Shaping a minibinder to the surface of ClpS

A surface that mixes exposed methionines and valines with acidic and amide side chains poses a chemical problem: a binder must cover the greasy parts without stranding polar groups away from water. Such a site occurs on the ATP-dependent Clp protease adapter protein ClpS from Hyella patelloides, approached here with a 76-residue minibinder. Nothing here is measured; the structures are predicted, and every binding outcome is inferred from them.

Target sequence: MTLGTSIAKKSSTSTIRKPAPRYKVLLHNDDFNSMEYVVETLMKTVSGMTQPQAVNIMMETHNSGVGLVITCALEHAEFYCETLCNHGLTSTIEPDE

Starting binder sequence: QAPFEDFSKDELEELLSFVERQIRKTRRKIRALARAIRAGGGGSAAKRARLARLRKELRRLQRILRVIRRLLRARQ

In silico complex, binder last:
């Protein structure tokens, strides 16, 4: 039973009193989207994200190939990842171990 | 409304360096693609569309660069 498992969808609401597993939402570099579009999309997707934060994520993604958008509970991570992908960005999630 | 006003001087300087690098990379891509179009004899629609997109990207980067430079001057 790994952290945050597929089971997480079933168990995350019901629920054991241990801390919920956390997941990293990652953004991957691409050559098709402008820096402005990446920044705007991050700010629209993640509530409360400031422009300096979004710009830093965009620069990290470009410089390193991958940037950390946010770490959160599985259901939110899935929502963020899906939303970023629906806007044409490349995003994945992984356990925060 | 006004972009980047919440950035510190250090953040603006880091962004400036990043944008300058992107402008250089974009110019290189434009030159390489223009050469490929001439050498192939071939105005393929896809290559010309990509070239137009790269030129649009360059203009956006140049506008961002001007804004950053203005803000850095204001923080002197």
């Amino acid at each position: 039973m790994t952290l945050g498992t597929s089971i997480a969808k079933k168990s995350s609401t019901s629920t054991i009193r241990k801390p919920a597993p956390r997941y990293k939402v990652l953004l991957h570099n691409d050559d098709f989207n402008s820096m402005e579009y990446v920044v705007e999309t991050l700010m629209k997707t993640v509530s409360g994200m400031t422009q300096p934060q979004a710009v830093n994520i965009m620069m990290e993604t470009h410089n390193s190939g991958v940037g950390l958008v946010i770490t959160c509970a599985l259901e939110h991570a899935e929502f963020y990842c899906e939303t970023l992908c629906n806007h044409g960005l490349t995003s994945t999630i992984e356990p925060d171990e | 409304q006004a972009p980047f006003e919440d950035f510190s001087k250090d953040e603006l300087e880091e962004l400036l360096s990043f944008v300058e690098r992107q402008i250089r990379k974009t110019r290189r891509k434009i030159r390489a693609l223009a050469r490929a179009i001439r050498a192939g004899g071939g105005g393929s629609a896809a290559k010309r569309a990509r070239l137009a997109r790269l030129r649009k990207e360059l203009r956006r980067l140049q506008r961002i660069l001007r804004v950053i430079r203005r803000l850095l001057r204001a923080r002197q």

The site is mostly helical, with target D31, F32 and S34 in a loop at one edge. In the starting model, the binder's N-terminal loop places F7 against target Q51, P52 and V55, and the backbone of F4 hydrogen-bonds to target Q51. On the binder's first helix, E14 meets target M59, L15 meets target V55, and F18 covers target M58, M59 and H62. On the second, I64 rests on target M35. Each candidate adds several mutations to the best design so far and is compared with it. Residues not labelled as the target's belong to the binder.

The Q1→S, P3→L, F7→L variant is predicted to bind the target far better, and is kept. All three mutations lie in the N-terminal loop. Position 1 makes no lasting contact either way. P3 only grazes target Q51, whereas L3 lies against target E36, and L7 covers the same patch as F7. F4 now reaches target V55, and D6 settles against target Q51 with a backbone hydrogen bond. Removing a rigid proline and a bulky ring may let the loop sit closer, although their contributions cannot be separated.

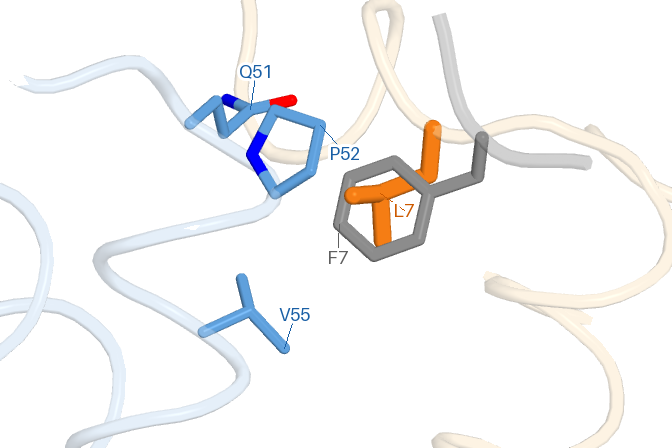
F7→L beside target Q51, P52 and V55, with the old side chain gray, the new one orange and target residues blue, as in all close-ups. Dashes in these pictures mark polar contacts in a single prediction; the text goes by what most predictions agree on, which may be fewer bonds.

With D6→Y, E11→R and E14→F in place, the binder is predicted to fall far short of the best design so far. The model finds no reliable placement for it. The original acidic residues lie against target Q51, P52 and M59, respectively, and larger replacements may crowd these positions.

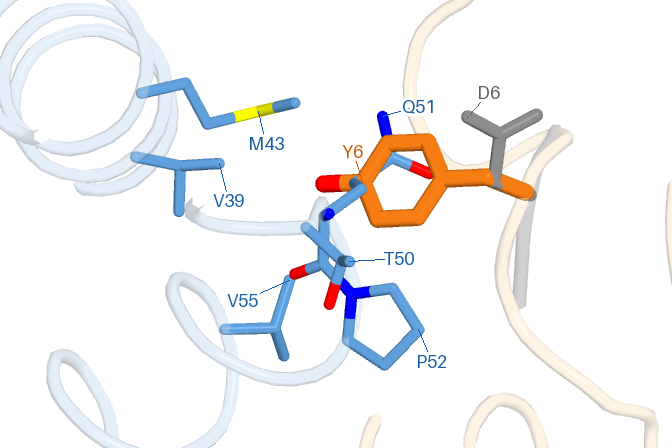
D6→Y, with the variant laid onto the earlier design's pose, near target Q51, P52 and V55.

Modeling suggests that, upon L3→I, F4→Y, E14→G and F18→W, the binder loses much of its affinity. I3 extends to target V39 and E40, and W18 adds a hydrogen bond to target N63. However, Y4 trades its contacts with target Q51 and V55 for a hydrogen bond to target E36, G14 leaves target M59, and V19 and R60 lose their hold on target M35 and E36, respectively. The new contacts apparently do not repay the lost ones, and glycine may also loosen the first helix.

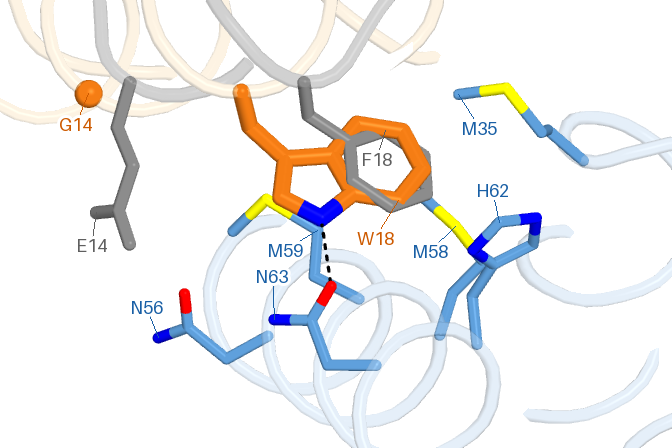
F18→W and E14→G beside target M35, M58, M59, H62 and N63.

When E14→R, L33→T, R60→S and R75→K are introduced, the predicted complex is about as tight as before, and the mutations are not retained. R14 exchanges contact with target M59 for a hydrogen bond to target N56. On the second helix, S60 replaces a salt bridge to target E36 with a hydrogen bond. Positions 33 and 75 stay clear of the target. That salt bridge seems dispensable, perhaps because water competes well for exposed charges.

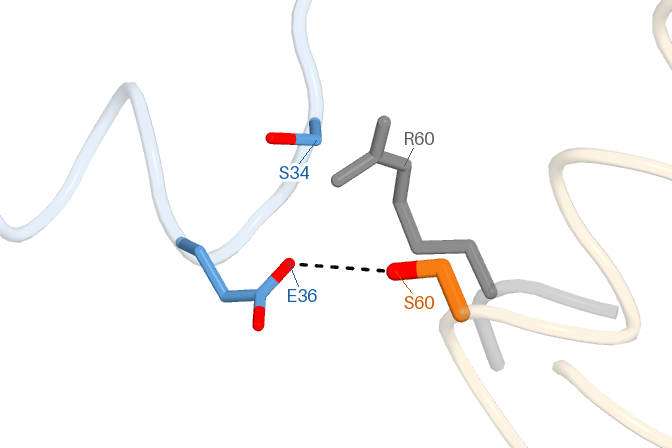
R60→S beside target S34 and E36.

Computed against the best design so far, A2→G, L7→V and E14→M are strongly negative for binding. No dependable complex emerges. A2 has only a glancing contact with target Q51, but L7 spans target Q51, P52 and V55, a patch that the shorter valine may fail to reach. The effects of a more flexible G2 and of M14 are unresolved.

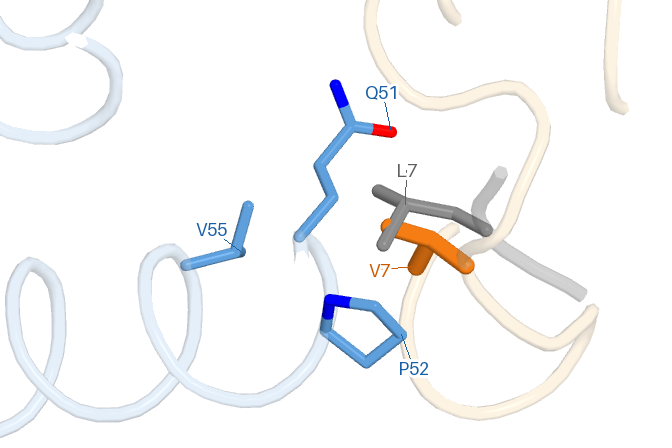
L7→V beside target Q51, P52 and V55.

The L3→F, E11→Y, Q22→T variant is expected to bind far worse, and is dropped. Its position on the target is uncertain. Aromatic rings replace the residues that meet target E36 and P52, while Q22, on the first helix, gives up the side chain that hydrogen-bonds to target H62. Crowding is plausible, but there is no trustworthy structure to confirm it.

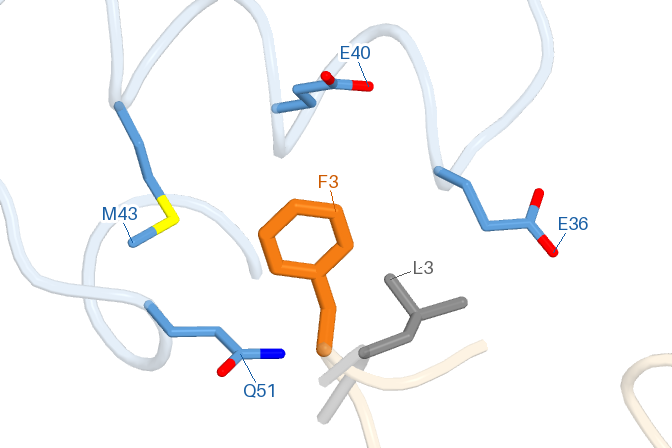
L3→F near target E36, E40, M43 and Q51.

With E5→S, F18→V and R60→G in place, the modelled binder underperforms the best design so far by a wide margin. F18 spreads across target M35, M58, M59, H62 and N63, whereas V18 reaches only target M59. S5 loses the backbone hydrogen bond to target Q51, and G60 leaves target S34 and E36. L61 takes up contact with target M35 as I64 loses it, and E11 slips off target P52. Methionines offer a pliable surface for a flat ring, so removing the ring is a likely cost.

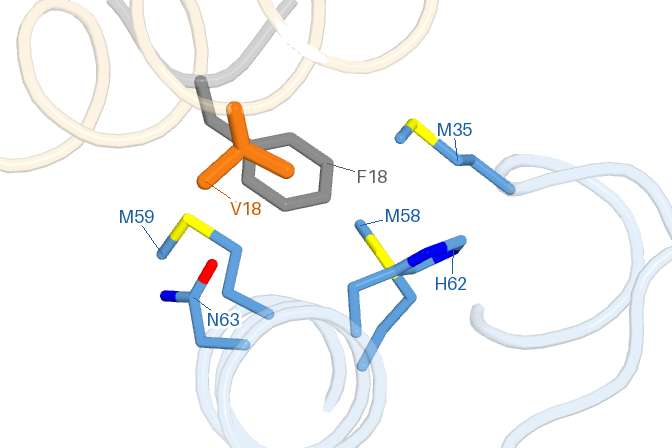
F18→V beside target M35, M58, M59, H62 and N63.

Modeling suggests that A2→V, F4→L and Q22→M together cost the binder much of its affinity. The variant cannot be placed with confidence. F4 normally lies against target V55 while its backbone bonds to target Q51, and leucine may support this arrangement less well. Methionine also cannot reproduce the hydrogen bond from Q22 to target H62.

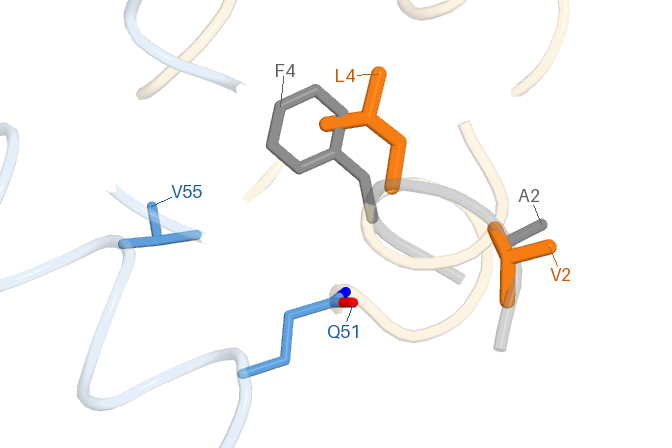
F4→L and A2→V beside target Q51 and V55.

When A2→N, F4→L, E11→R and L15→F are introduced, the complex is predicted to be far weaker. The binding geometry is again unresolved. L15 fits against target V55 and M59, where a rigid ring might push the helix away. F4→L and E11→R both recur from earlier unfavorable candidates, however, so F15 need not be responsible.

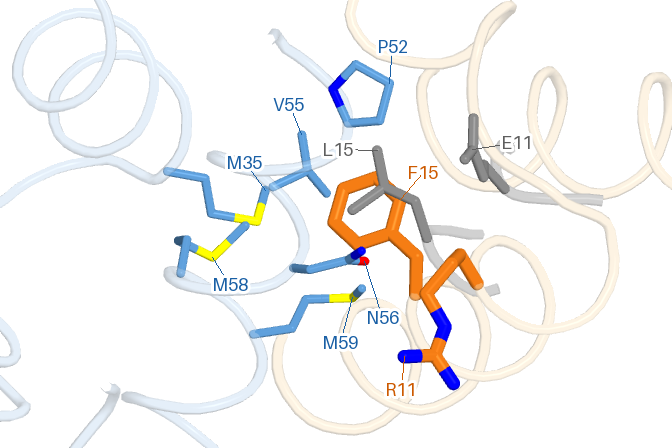
L15→F and E11→R near target P52, V55, M58 and M59.

For A2→I, E5→T, L15→S and K25→S, the computed outcome is strongly negative for binding. The loop stays attached: T5 keeps the backbone hydrogen bond to target Q51, I2 adds another, and L3 reaches target V39. On the first helix, S25 loses a marginal contact with target H62, and S15 only skims target V55 and M59. Putting a small hydroxyl side chain against this nonpolar patch is the likeliest cause.

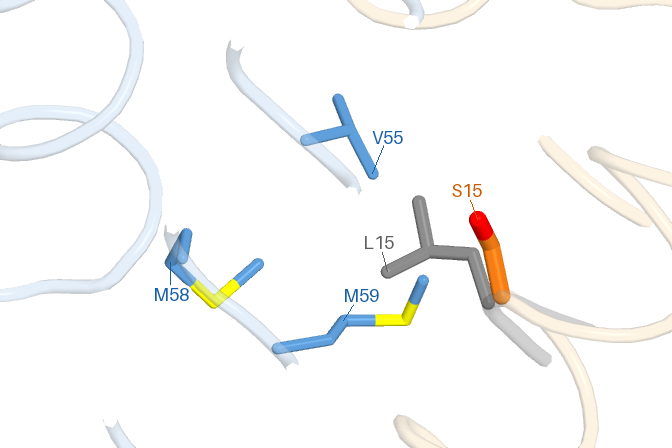
L15→S beside target V55, M58 and M59.

The L3→V, F4→Y, F18→A variant is predicted to bind far worse, and is set aside. The model offers no credible arrangement of the pair. Alanine cannot span the methionine-rich surface under F18, though shortening L3 beside target E36 and adding a hydroxyl to F4 may also contribute.

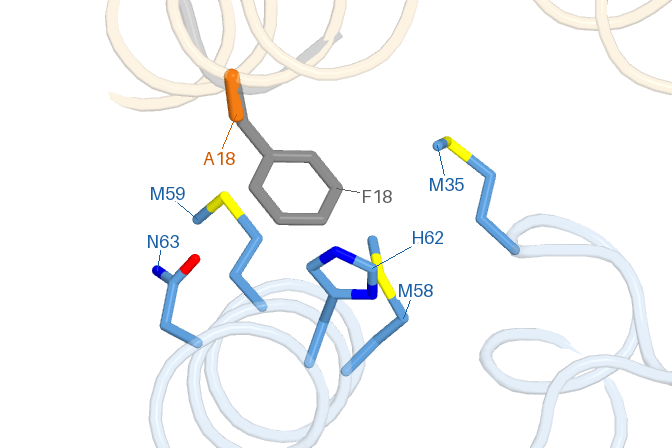
F18→A, with the variant laid onto the earlier design's pose, beside target M35, M58, M59, H62 and N63.

With F4→D, F18→I and I64→E in place, the binder is expected to trail far behind the best design so far. D4 leaves target V55 and hardly meets target Q51, from which D6 also detaches. I18 misses target M35 and M58, and E64 replaces contact with target M35 and E36 with a negative charge close to the latter. L3 gains target V39, and E11 shifts from target P52 to N56. Lost nonpolar contact and charge repulsion probably act together.

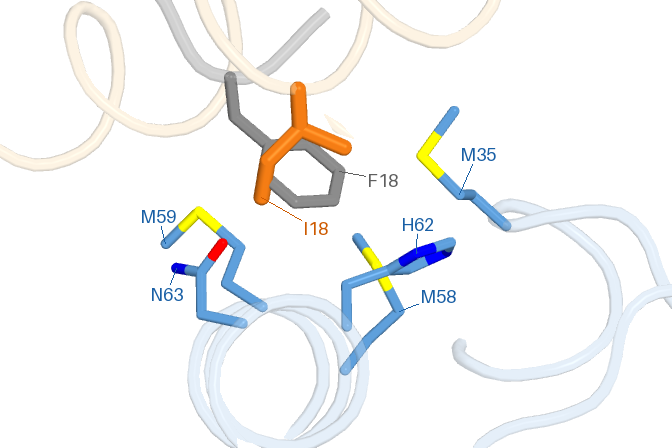
F18→I beside target M35, M58, M59, H62 and N63.

Modeling suggests that, upon Q22→A, L61→H and I64→V, the binder gains affinity, and all three are carried forward. H61 lies against target M35, which L61 only brushes, while V64 keeps target E36 but withdraws from target M35. A22 gives up the hydrogen bond to target H62 and lightly touches target M35, and R60 loses its salt bridge to target E36. Neither polar link appears essential. A better fit around the methionine is possible, but the contacts do not fully explain the gain.

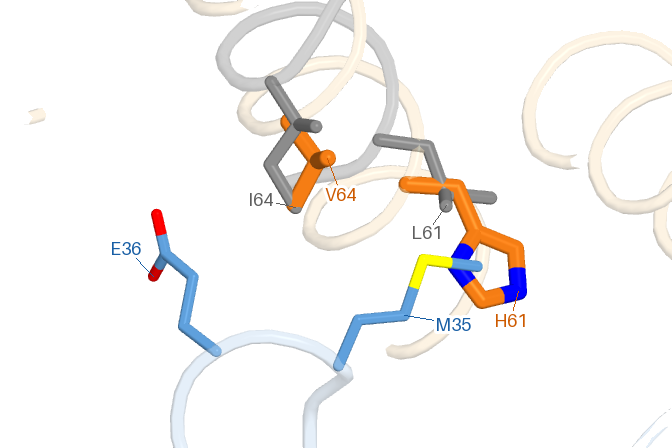
I64→V and L61→H beside target M35 and E36.

When D6→L, L7→Y, E11→M and F18→W are introduced, the predicted complex is much weaker. No convincing binding mode is found. Three mutations alter the residues lying against target Q51, P52 and V55, and the fourth enlarges the ring over the target's methionines. Excess bulk is a reasonable but unconfirmed explanation.

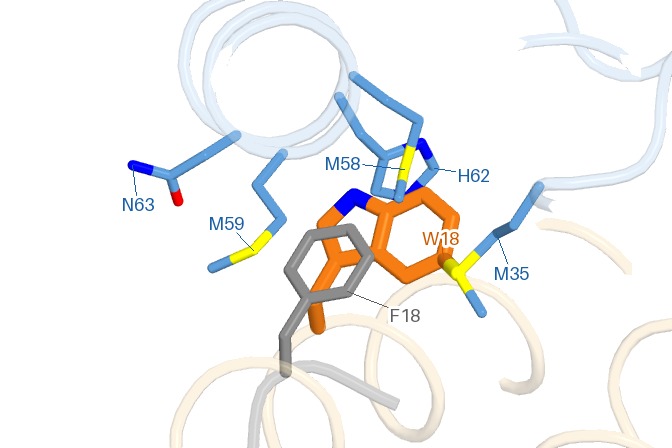
F18→W beside target M35, M58, M59, H62 and N63.

Computed against the best design so far, A32→R, R53→I, E57→A and R60→N are positive for binding, and this candidate takes its place. On the second helix, R53 only grazes target F32, whereas I53 sits against target D31 and F32. N60 turns a loose approach to the target loop into steady contact with target S34, and V64 regains target M35. A57, like E57, stays at the fringe of target D31, and position 32 remains off the interface. An aliphatic partner for the exposed ring and one less carboxylate near the target's aspartate could both help.

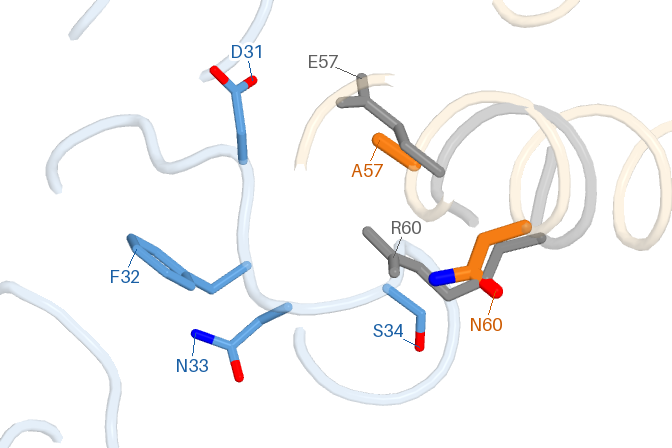
R60→N and E57→A beside target D31, F32, N33 and S34.

The F4→L, A57→V, R63→I variant is expected to bind far worse, and is discarded. F4 by now lies against target E36 and V55 and bonds through its backbone to target Q51; L4 keeps only faint contact with target Q51 and V55. I63 forfeits a salt bridge to target E36. V57 remains peripheral, but I53 loses target D31. Every candidate containing F4→L fares poorly, which points toward the ring without isolating it.

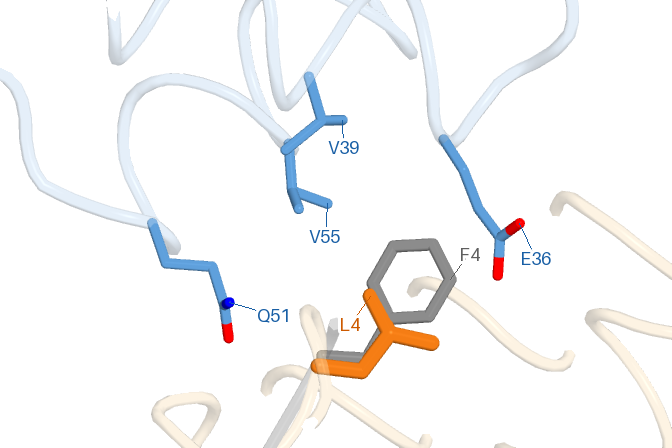
F4→L beside target E36, V39, Q51 and V55.

With E11→Y, L15→I and K25→Y in place, the binder is predicted to fall well below the best design so far. Y11 extends from target P52 to V55 and M59, and hydrogen-bonds to target N56 and the backbone of target P52. Yet I15 loses target M59, Y25 remains marginal at target H62, and the backbones of F4, E5 and D6 all lose their hydrogen bonds to target Q51. The local gain seems to come at the price of displacing the loop.

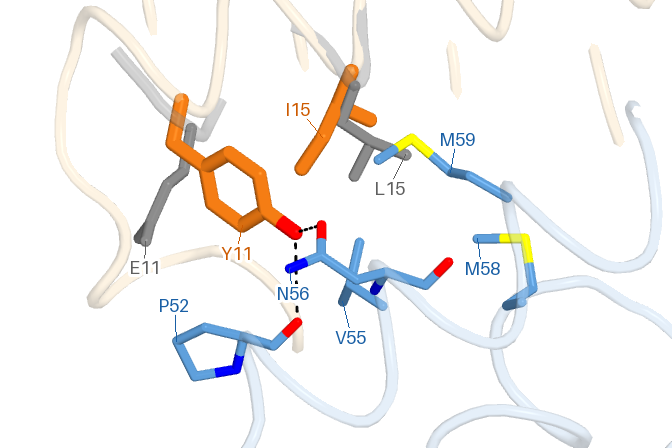
E11→Y and L15→I beside target P52, V55, N56, M58 and M59.

Modeling suggests that, upon E5→I, F18→M, R50→Q and R63→E, the binder loses affinity. I5 preserves the backbone hydrogen bond to target Q51, and M18 keeps the ring's partners except target N63. On the second helix, Q50 and E63 give up salt bridges to target D31 and E36, respectively. The decline is milder than with other candidates altering F18, perhaps because methionine still covers most of the patch.

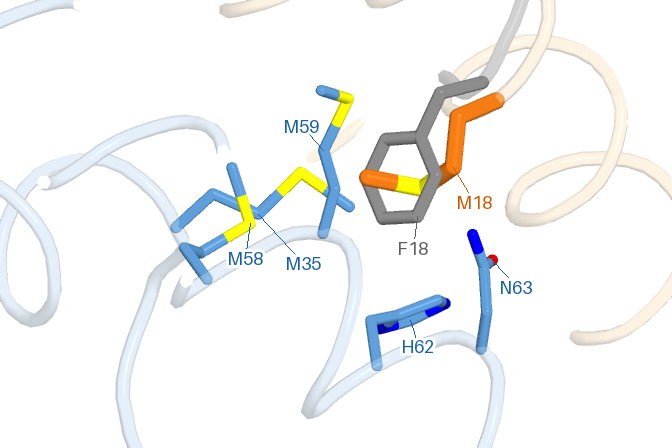
F18→M beside target M35, M58, M59, H62 and N63.

When A2→R, E14→T and R63→I are introduced, the predicted complex is essentially no different in strength, and the mutations are not adopted. R2 remains at the edge of target Q51, T14 keeps contact with target M59, and I63 again loses the salt bridge to target E36. That bridge therefore seems expendable, which shifts suspicion for the earlier loss with R63→I toward F4→L or A57→V.

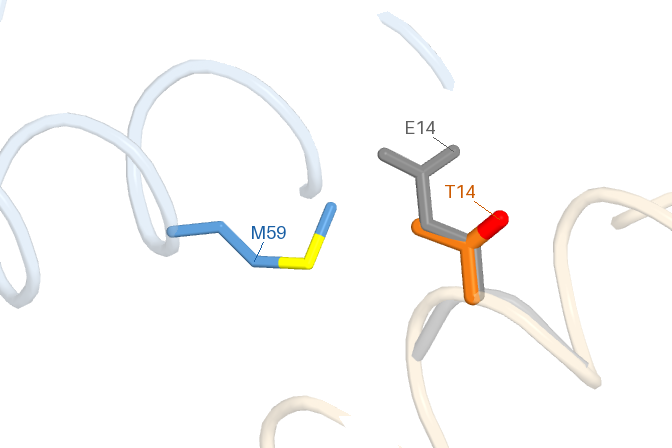
E14→T beside target M59.

The best design overall carries Q1→S, P3→L, F7→L, Q22→A, A32→R, R53→I, E57→A, R60→N, L61→H and I64→V. It is predicted to bind far better than the starting design, with a confidently modelled interface.

Final binder sequence: SALFEDLSKDELEELLSFVERAIRKTRRKIRRLARAIRAGGGGSAAKRARLAILRKALRNHQRVLRVIRRLLRARQ

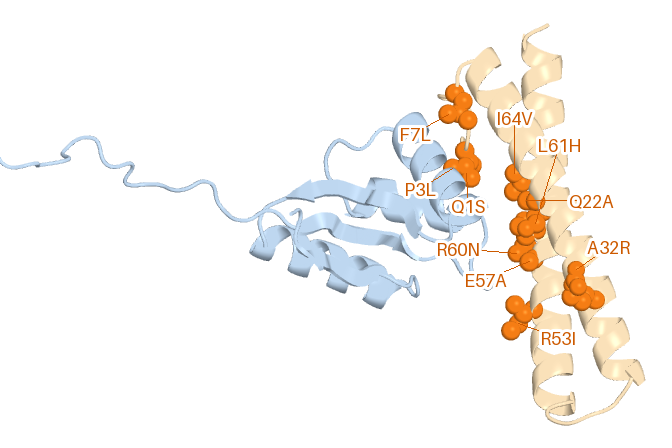
The final complex, with the target pale blue, the binder pale orange and side chains that differ from the start as orange spheres.

Although no mutation is tested alone, the predictions favor a closely fitted, largely nonpolar interface. In the loop, they favor leucine at 3 against target E36, phenylalanine at 4 and leucine at 7 against target V55, and a backbone from F4 to D6 that hydrogen-bonds to target Q51. On the first helix, they favor leucine at 15 against target V55 and M59, and phenylalanine at 18 across target M35, M58, M59, H62 and N63. V19, H61 and V64 surround target M35, a small A22 meets target H62, and I53 and N60 engage the target loop, where R50 pairs with target D31.

Positions 2 and 14 tolerate some substitutions, and the salt bridges from positions 60 and 63 to target E36 appear optional. The predictions disfavor candidates that replace F4 or F18, alter the size or branching of L7 or L15, put larger residues at D6 or E11, or bring an acid close to target E36. They do not reward added hydrogen bonds that come at the expense of nonpolar contact or the loop's hold on target Q51.